Client: The target is a DUF4936 family protein from Undibacterium.

Target sequence: MDCYIYYKTTAEHESQVIACTKLLQQAVAETMGLQMRLQRRPEAGAGLLTWMEIYRDIPADFHSSLTKLINQHKLISLISGERHAEYFMDALVCA

Starting binder sequence: SPPRNLAAFAGLSGPRILRELARELGSLLREVAGEGPREAEQMYTEFFFELVALKDEVIARTGDKRVIRRINQLMREILRRMRAL

Folding the sequences together gives this model.
């Protein structure tokens, strides 16, 4: 199962978002053994940057574990609007 | 070819936006077919971000719910394709 997370931040917070996301990435690696990939749109739109976190091969408790970590990290305070999550199962595994 | 700017479609009628999105998706899928997984992932991610930008403009201009639903559907489809790499 994989998870894609996307959200917006103000463009002036770019450096803080990168720094805070590196701390979250470390916590995710230490607690769940996962590597997070972070991408962003190159251009701001209306003063906002759009970001994507990519998690592959997530454990069964990923949602609850990530929720606990994000609520304890400064990154959540930098997000403008909603932090969106999309989960995908491997539909071909059982064949 | 020039970088995509899907947000430019926000000034079109709802049906025109949907037609242009179908064309751009078809073009994207043809381009991705000739690329390796890393390049394809980058192309899908860029298209996803352009869909987000278009959605924002549609919300701001008209709030056209049919167009917004289709954009959300396309955003999920792009993620599915990116995952399948």

Consultant: All structures and outcomes here are computed predictions, and none has been confirmed by experiment.

Client: The first round swaps the binder's E41 for tryptophan. Gain, loss or no change from E41W?

Consultant: A large predicted loss. E41, on the binder's third helix, forms salt bridges with R37 and R56 on the target's strands. With tryptophan there, the binder can't be placed with confidence, so there are no new contacts to interpret. A bulky, neutral ring is probably a poor substitute for an acid beside these arginines. The starting design remains the current lead.

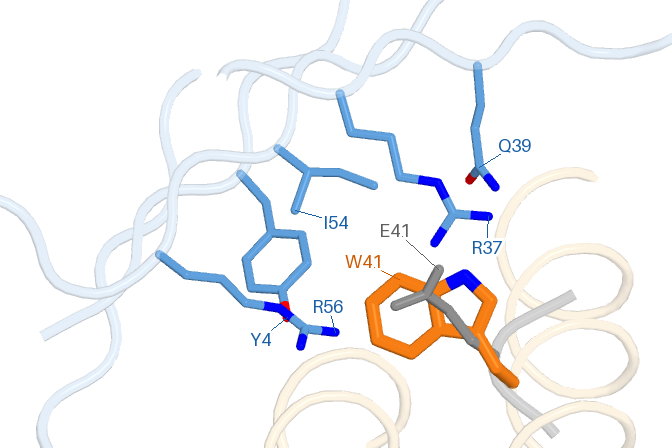
E41W near the target's R37, Q39 and R56, with the old side chain in gray, the new one in orange and target residues in blue. Throughout, dashed lines are the polar contacts of just the one model drawn; the text counts only contacts that most of the models share.

Client: Is the R76S variant a stronger binder?

Consultant: No, it's predicted to be weaker. R76, on the fourth helix, only grazes the target's E86 and F88, and serine keeps just a faint touch on F88. Such marginal contacts explain little, though losing a positive charge near E86 may contribute. R76 stays.

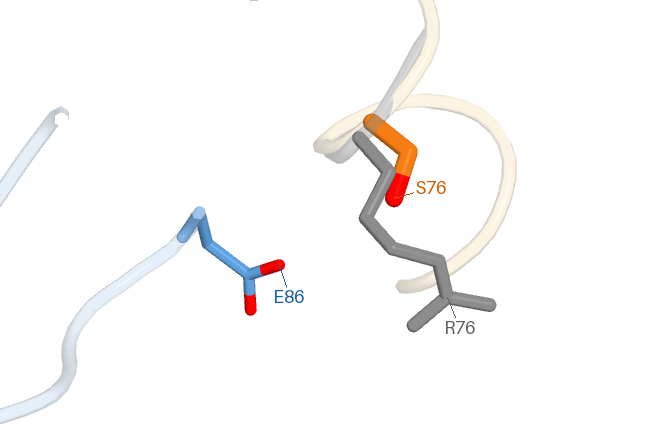
R76S beside the target's E86.

Client: Will A53H let the binder engage the target more strongly?

Consultant: No, less strongly, by the prediction. A53, on the third helix, hardly reaches R41 in a target loop. Histidine rests against that arginine and hydrogen bonds to it, which looks favorable, so the contacts don't account for the drop. The swap is discarded.

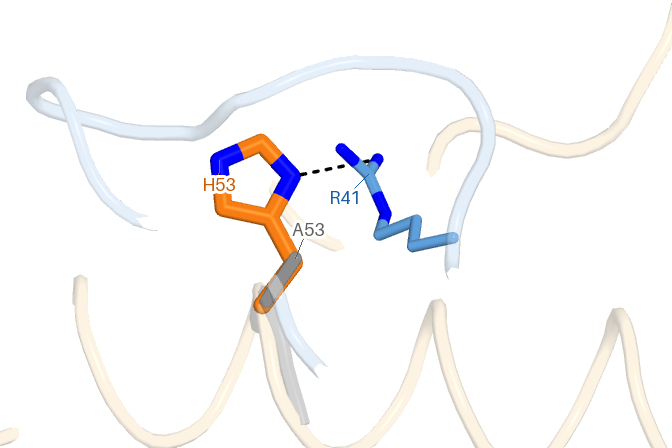
A53H next to the target's R41.

Client: And V52D: good idea or bad idea for binding?

Consultant: Good idea, predicted affinity rises. The binder's V52, also on the third helix, just brushes the target's K8 and T50. Aspartate forms a salt bridge with K8, and the binder's E41 now also lies against the target's R37 and I54. The likely benefit is that a nearly idle hydrophobic group gives way to a charge that complements the lysine. The V52D design becomes the current lead.

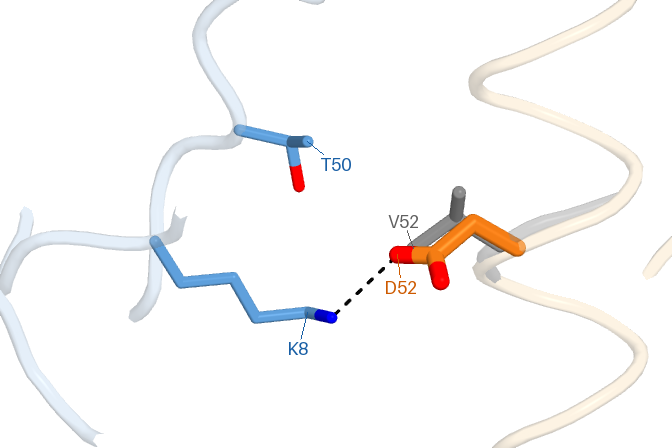
V52D with the target's K8 and T50.

Client: How's binding affected by R80K?

Consultant: It isn't, really, in the prediction. R80, on the fourth helix, leans on the ring of the target's F88, while lysine only skims it. The charge is preserved, and the closer contact seems to be worth little. The current lead keeps R80.

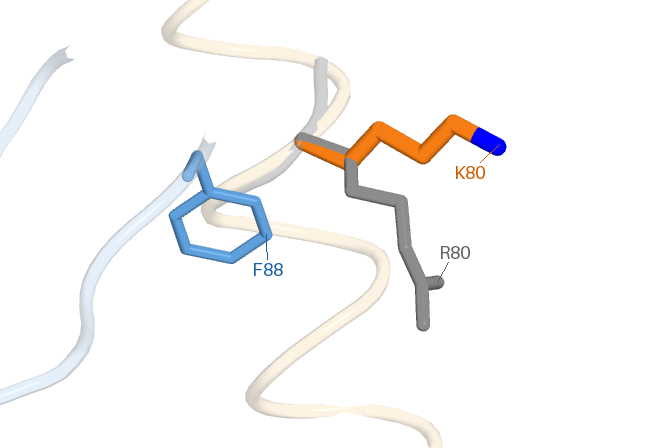
R80K beside the target's F88.

Client: True or false: with R83E, the binder no longer binds as well as the current lead.

Consultant: True, it's expected to bind less well. R83, near the end of the fourth helix, forms salt bridges with the target's D2 and D90, lies against D2, Y4, F88 and M89, and has backbone hydrogen bonds with Y4 and R56. Glutamate keeps much of the packing and the bond to Y4, but loses the salt bridges and the links to M89 and R56. It also brings a negative charge close to D2, and that repulsion is a plausible cause. The swap isn't kept.

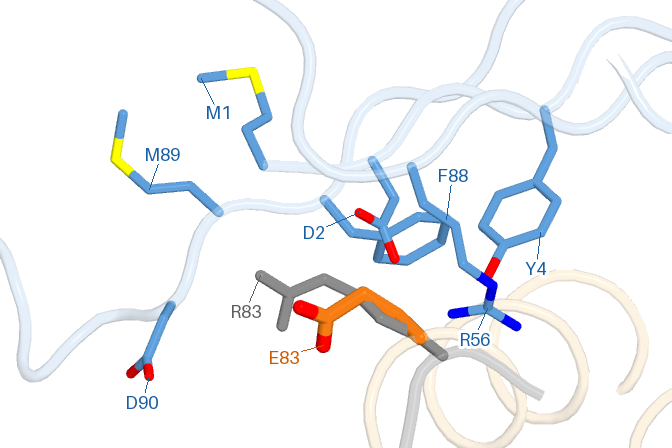
R83E among the target's D2, Y4, R56, F88 and D90.

Client: At the same position, gain, loss or no change from R83S?

Consultant: A predicted gain. Serine also gives up arginine's salt bridges, but it hydrogen bonds to the target's D2, stays against D2, Y4 and F88, and retains the backbone bond to Y4. Elsewhere, the binder's E41 loses its packing against the target's R37 and a hydrogen bond to Q39. The improvement despite those losses suggests that a compact, neutral hydrogen bond donor suits this spot, and that positive charge is dispensable. R83S joins V52D in the current lead.

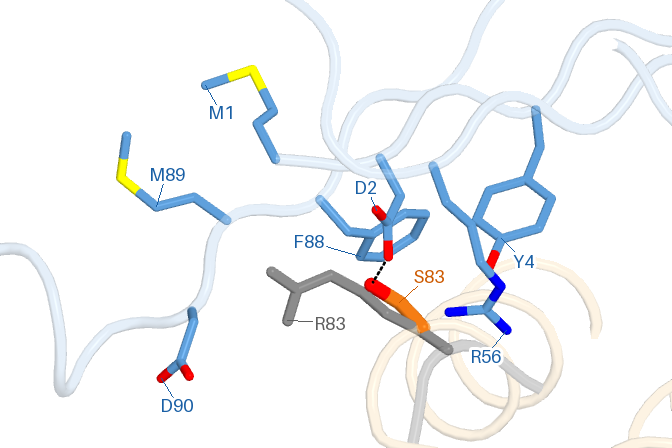
R83S among the target's D2, Y4, R56, F88 and D90.

Client: Is the T45H variant a stronger binder?

Consultant: No, it's predicted to bind about as well. T45, on the third helix, sits against Q39 on a target strand. Histidine keeps that contact, adds a hydrogen bond to Q39 and reaches I54. The binder's D52 gains links to the target's R41 and T50, while its E41 comes away from the target's I54 and its F49 from W51. These changes may cancel out. The current lead is unchanged.

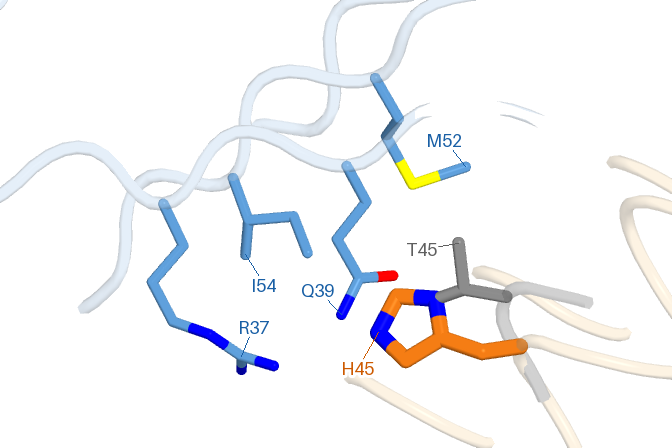
T45H near the target's Q39 and I54.

Client: Will R38Y let the binder engage the target more strongly?

Consultant: No, about as strongly, going by the prediction. The binder's R38, on the third helix, lies against the target's R37, putting like charges together. Tyrosine removes that pairing but makes no lasting contact with the target. Perhaps the repulsion is mild, or relieving it only pays for the lost packing. R38 stays.

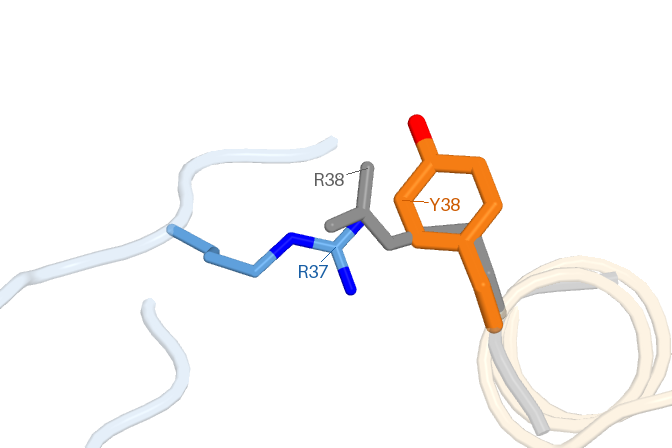
R38Y beside the target's R37.

Client: What about F48L: good idea or bad idea for binding?

Consultant: Bad idea; predicted binding drops sharply. F48, on the third helix, covers Y6 and M52 on the target's strands. Leucine still meets M52 but no longer Y6. The binder's D52 gains links to the target's R41 and T50, but its E50 loses a salt bridge to R41, and E41 and F49 lose some packing. Leucine is hydrophobic too, so what's missing is probably the reach and flat face of the aromatic ring. F48 is retained.

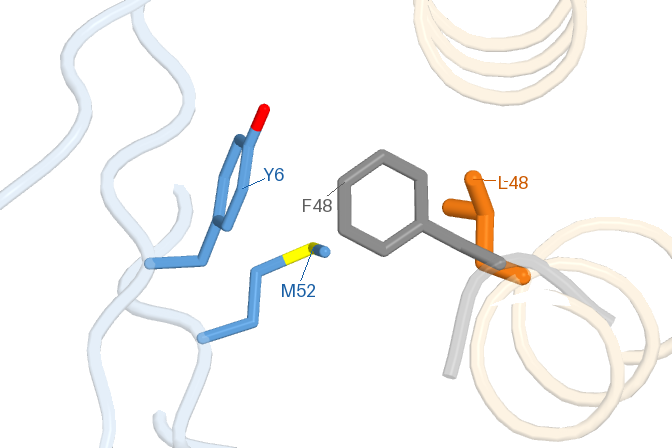
F48L with the target's Y6 and M52.

Client: How's binding affected by T45I?

Consultant: Positively, and by a large predicted margin. Isoleucine rests on the target's Q39 just as threonine does. Around it, the binder's D52 gains a salt bridge to the target's R41 and both packs against and hydrogen bonds to T50. Meanwhile the binder's E41 leaves the target's I54, and its F49 leaves W51 and M52.

Those D52 gains also appear with T45H and F48L, which bring no improvement, so the contacts don't explain this result well. Isoleucine may bury more nonpolar surface or favor the helix more than threonine does. The current lead now carries V52D, R83S and T45I.

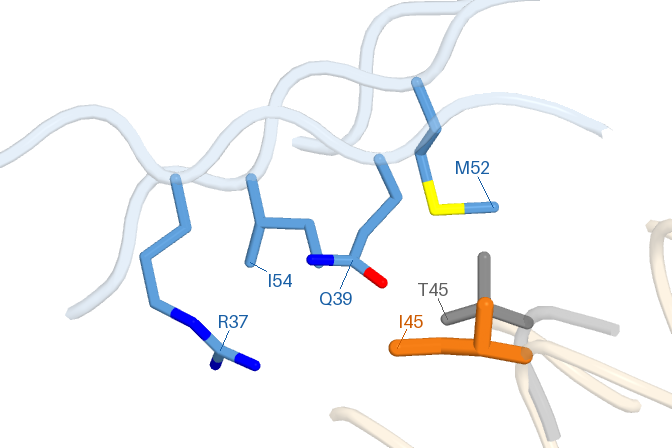
T45I near the target's Q39, M52 and I54.

Client: True or false: with S83T, the binder no longer binds as well as the current lead.

Consultant: True, it's predicted to bind less well. Threonine hydrogen bonds to the target's Y4 and reaches M89 and D90, but lacks serine's hydrogen bond to D2, its packing against Y4 and its backbone bond to R56. Other contacts shift as well: the binder's D52 and D56 lose their salt bridges to the target's R41, while its E50 gains one. The extra methyl group may steer the hydroxyl away from D2. Serine stays.

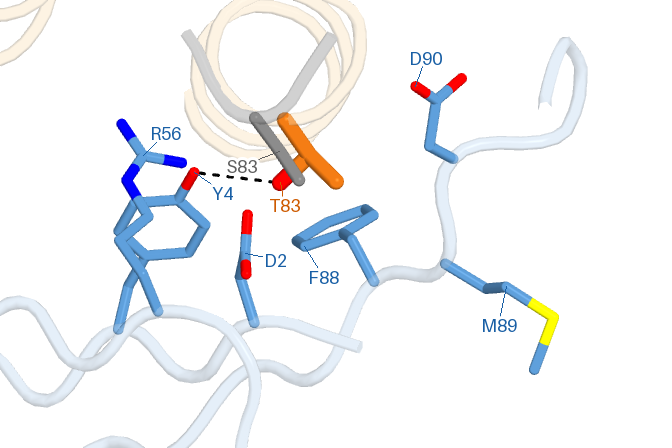
S83T among the target's D2, Y4, R56, F88 and D90.

Client: Gain, loss or no change from A53L?

Consultant: No change is predicted. Leucine settles against the target's R41, which alanine scarcely touches. Like histidine, it adds contact with this loop arginine without improving the design, so simply covering more of R41 from here seems to earn nothing. The current lead keeps A53.

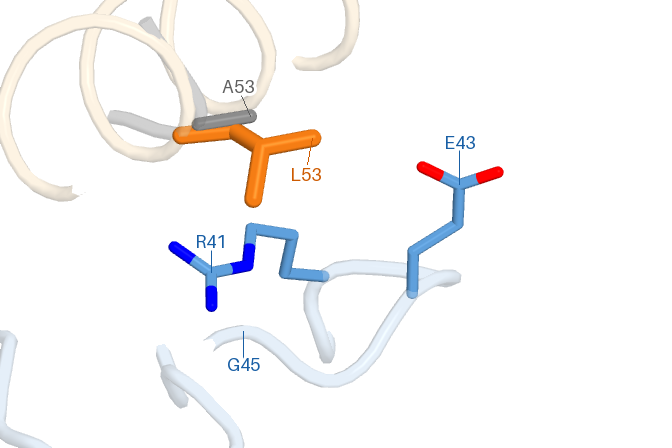
A53L by the target's R41, E43 and G45.

Client: Is the F49T variant a stronger binder?

Consultant: No, it's predicted to be much weaker. F49, on the third helix, spreads across the target's Q39, R40, R41 and T50, where a strand runs into a loop. Threonine reaches only R41 and T50. The binder's D52 and D56 also lose their salt bridges to R41, and new contacts from its I45, E50 and A53 don't make up the difference. The ring probably supplies a broad surface that a small polar group can't, and it may help position R41. F49 stays.

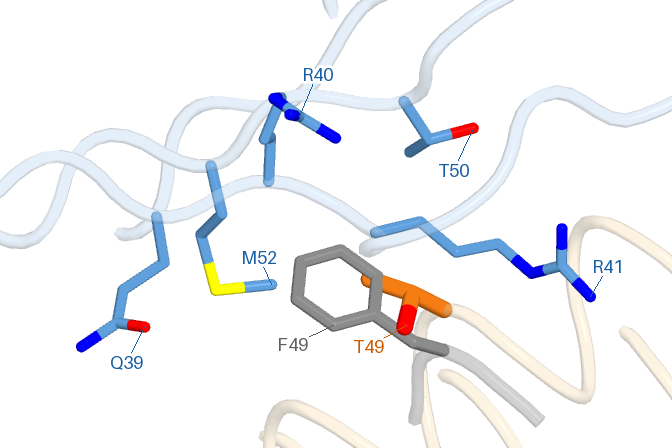
F49T with the target's Q39, R40, R41 and T50.

Client: Will F49W let the binder engage the target more strongly?

Consultant: No, it's expected to engage about as strongly. Tryptophan keeps all of phenylalanine's partners and extends to the target's P42 and M52. Set beside the threonine result, this suggests that the site needs a large side chain such as an aromatic, and that phenylalanine is already large enough. The swap isn't carried forward.

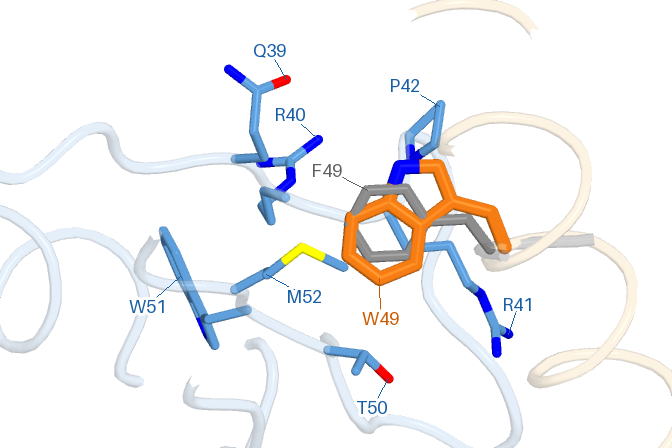
F49W with the target's Q39, R40, R41, P42, T50 and M52.

Client: And L79K: good idea or bad idea for binding?

Consultant: Bad idea; predicted affinity falls steeply. L79, on the fourth helix, nestles among Y4, Y6, M52, E86 and F88 on the target's strands. Lysine keeps Y4 and F88 and forms a salt bridge with E86, but loses Y6 and M52. The binder's M75 and M82 pick up those contacts, while its S83 loses the backbone bond to the target's R56. Placing a charge in this largely nonpolar patch likely costs more than the salt bridge returns. L79 is kept.

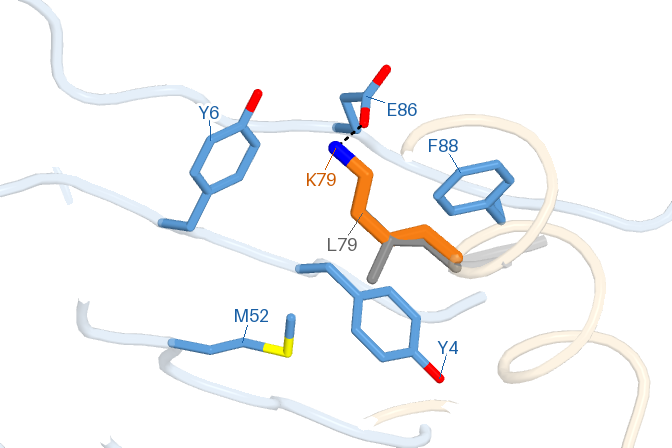
L79K among the target's Y4, Y6, M52, E86 and F88.

Client: How's binding affected by D52M?

Consultant: Negatively, in the prediction. The binder's D52 now has salt bridges to the target's K8 and R41 and a hydrogen bond to T50. Methionine gives those up, keeping the packing against T50 and adding Y6. The binder's D56 also loses its bridge to R41, although I45 and F49 gain some packing. Both valine and methionine fare worse than aspartate here, which points to a preference for negative charge. D52 stays.

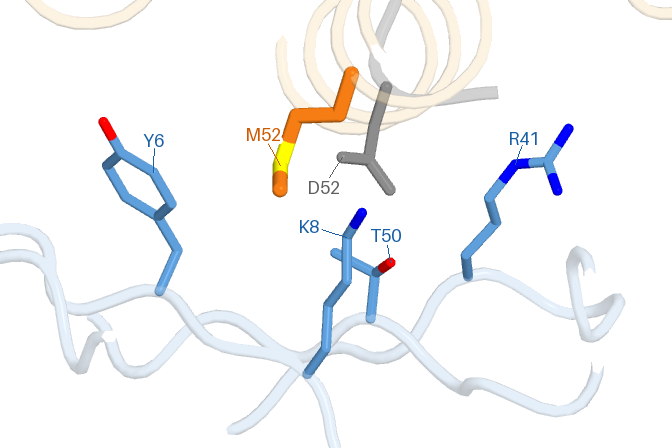
D52M with the target's Y6, K8, R41 and T50.

Client: True or false: with S83G, the binder no longer binds as well as the current lead.

Consultant: True, predicted binding is weaker. Glycine retains only the backbone bond to the target's Y4. Gone are the hydrogen bond to D2, the backbone bond to R56 and the packing against D2, Y4 and F88. Serine's advantage therefore seems to involve its own contacts as well as its small size, and glycine may also loosen the end of the helix. S83 remains.

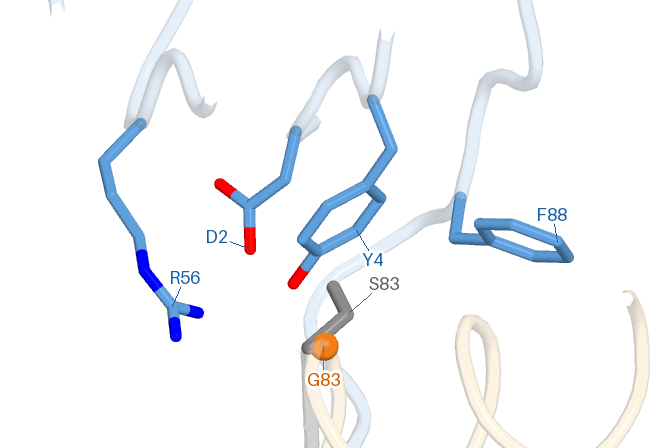
S83G near the target's D2, Y4, R56 and F88.

Client: Gain, loss or no change from E41D?

Consultant: No predicted change. Aspartate is shorter than glutamate but forms the same salt bridges with the target's R37 and R56. Together with the tryptophan result, this suggests that the negative charge matters more than the exact length. The current lead keeps E41.

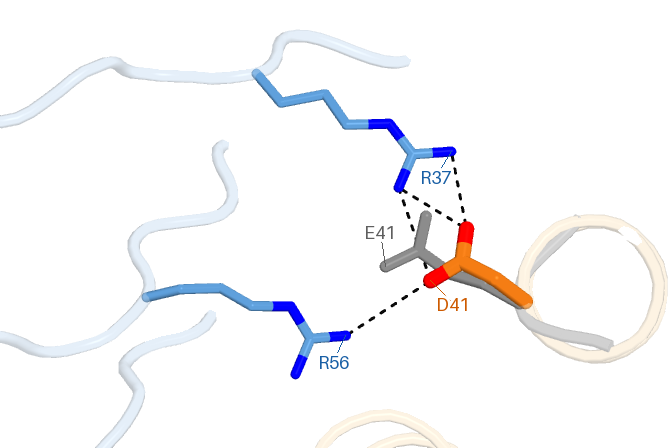
E41D with the target's R37 and R56.

Client: Which design comes out best overall?

Consultant: The one carrying T45I, V52D and R83S. It's predicted to bind far better than the starting design, and its interface is modelled with confidence.

Final binder sequence: SPPRNLAAFAGLSGPRILRELARELGSLLREVAGEGPREAEQMYIEFFFELDALKDEVIARTGDKRVIRRINQLMREILRRMSAL

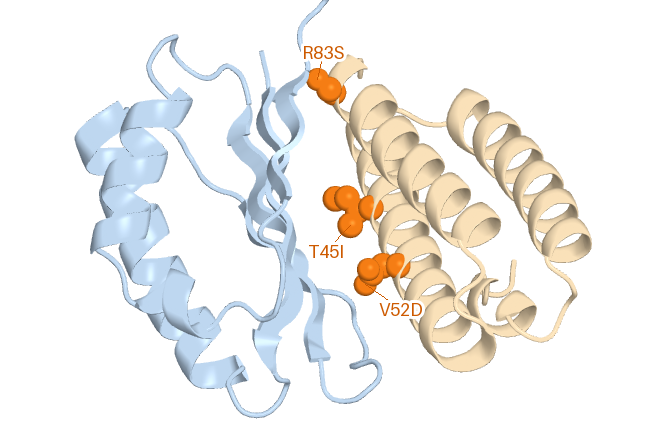
The whole final complex, with the target in pale blue, the binder in pale orange and the side chains that differ from the start as orange spheres.

Client: So what does this target want from a binder?

Consultant: The predictions favor large hydrophobic side chains from the third and fourth helices laid across the target's strands. That means an aromatic at binder position 48 over the target's Y6 and M52, phenylalanine or tryptophan at 49 over Q39 through R41, and leucine at 79 among Y4, Y6, M52 and F88. At 45, against the target's Q39, they prefer isoleucine to threonine or histidine.

Around that core, they favor acids facing the target's basic residues: glutamate or aspartate at 41 for R37 and R56, and aspartate at 52 for K8 and R41. The binder's D56 shares those last partners, though no round tests it. At 83, serine does best, apparently by fitting closely and hydrogen bonding to the target's D2. Arginine is preferred to serine at 76, while the swaps at 38, 53 and 80 offer no predicted gain.

They disfavor shrinking the rings at 48 and 49, putting a charge like lysine's at 79, replacing the acids at 41 or 52 with hydrophobic groups, and placing an acid beside the target's D2. An added hydrogen bond or salt bridge isn't enough to favor a swap, as A53H and L79K show.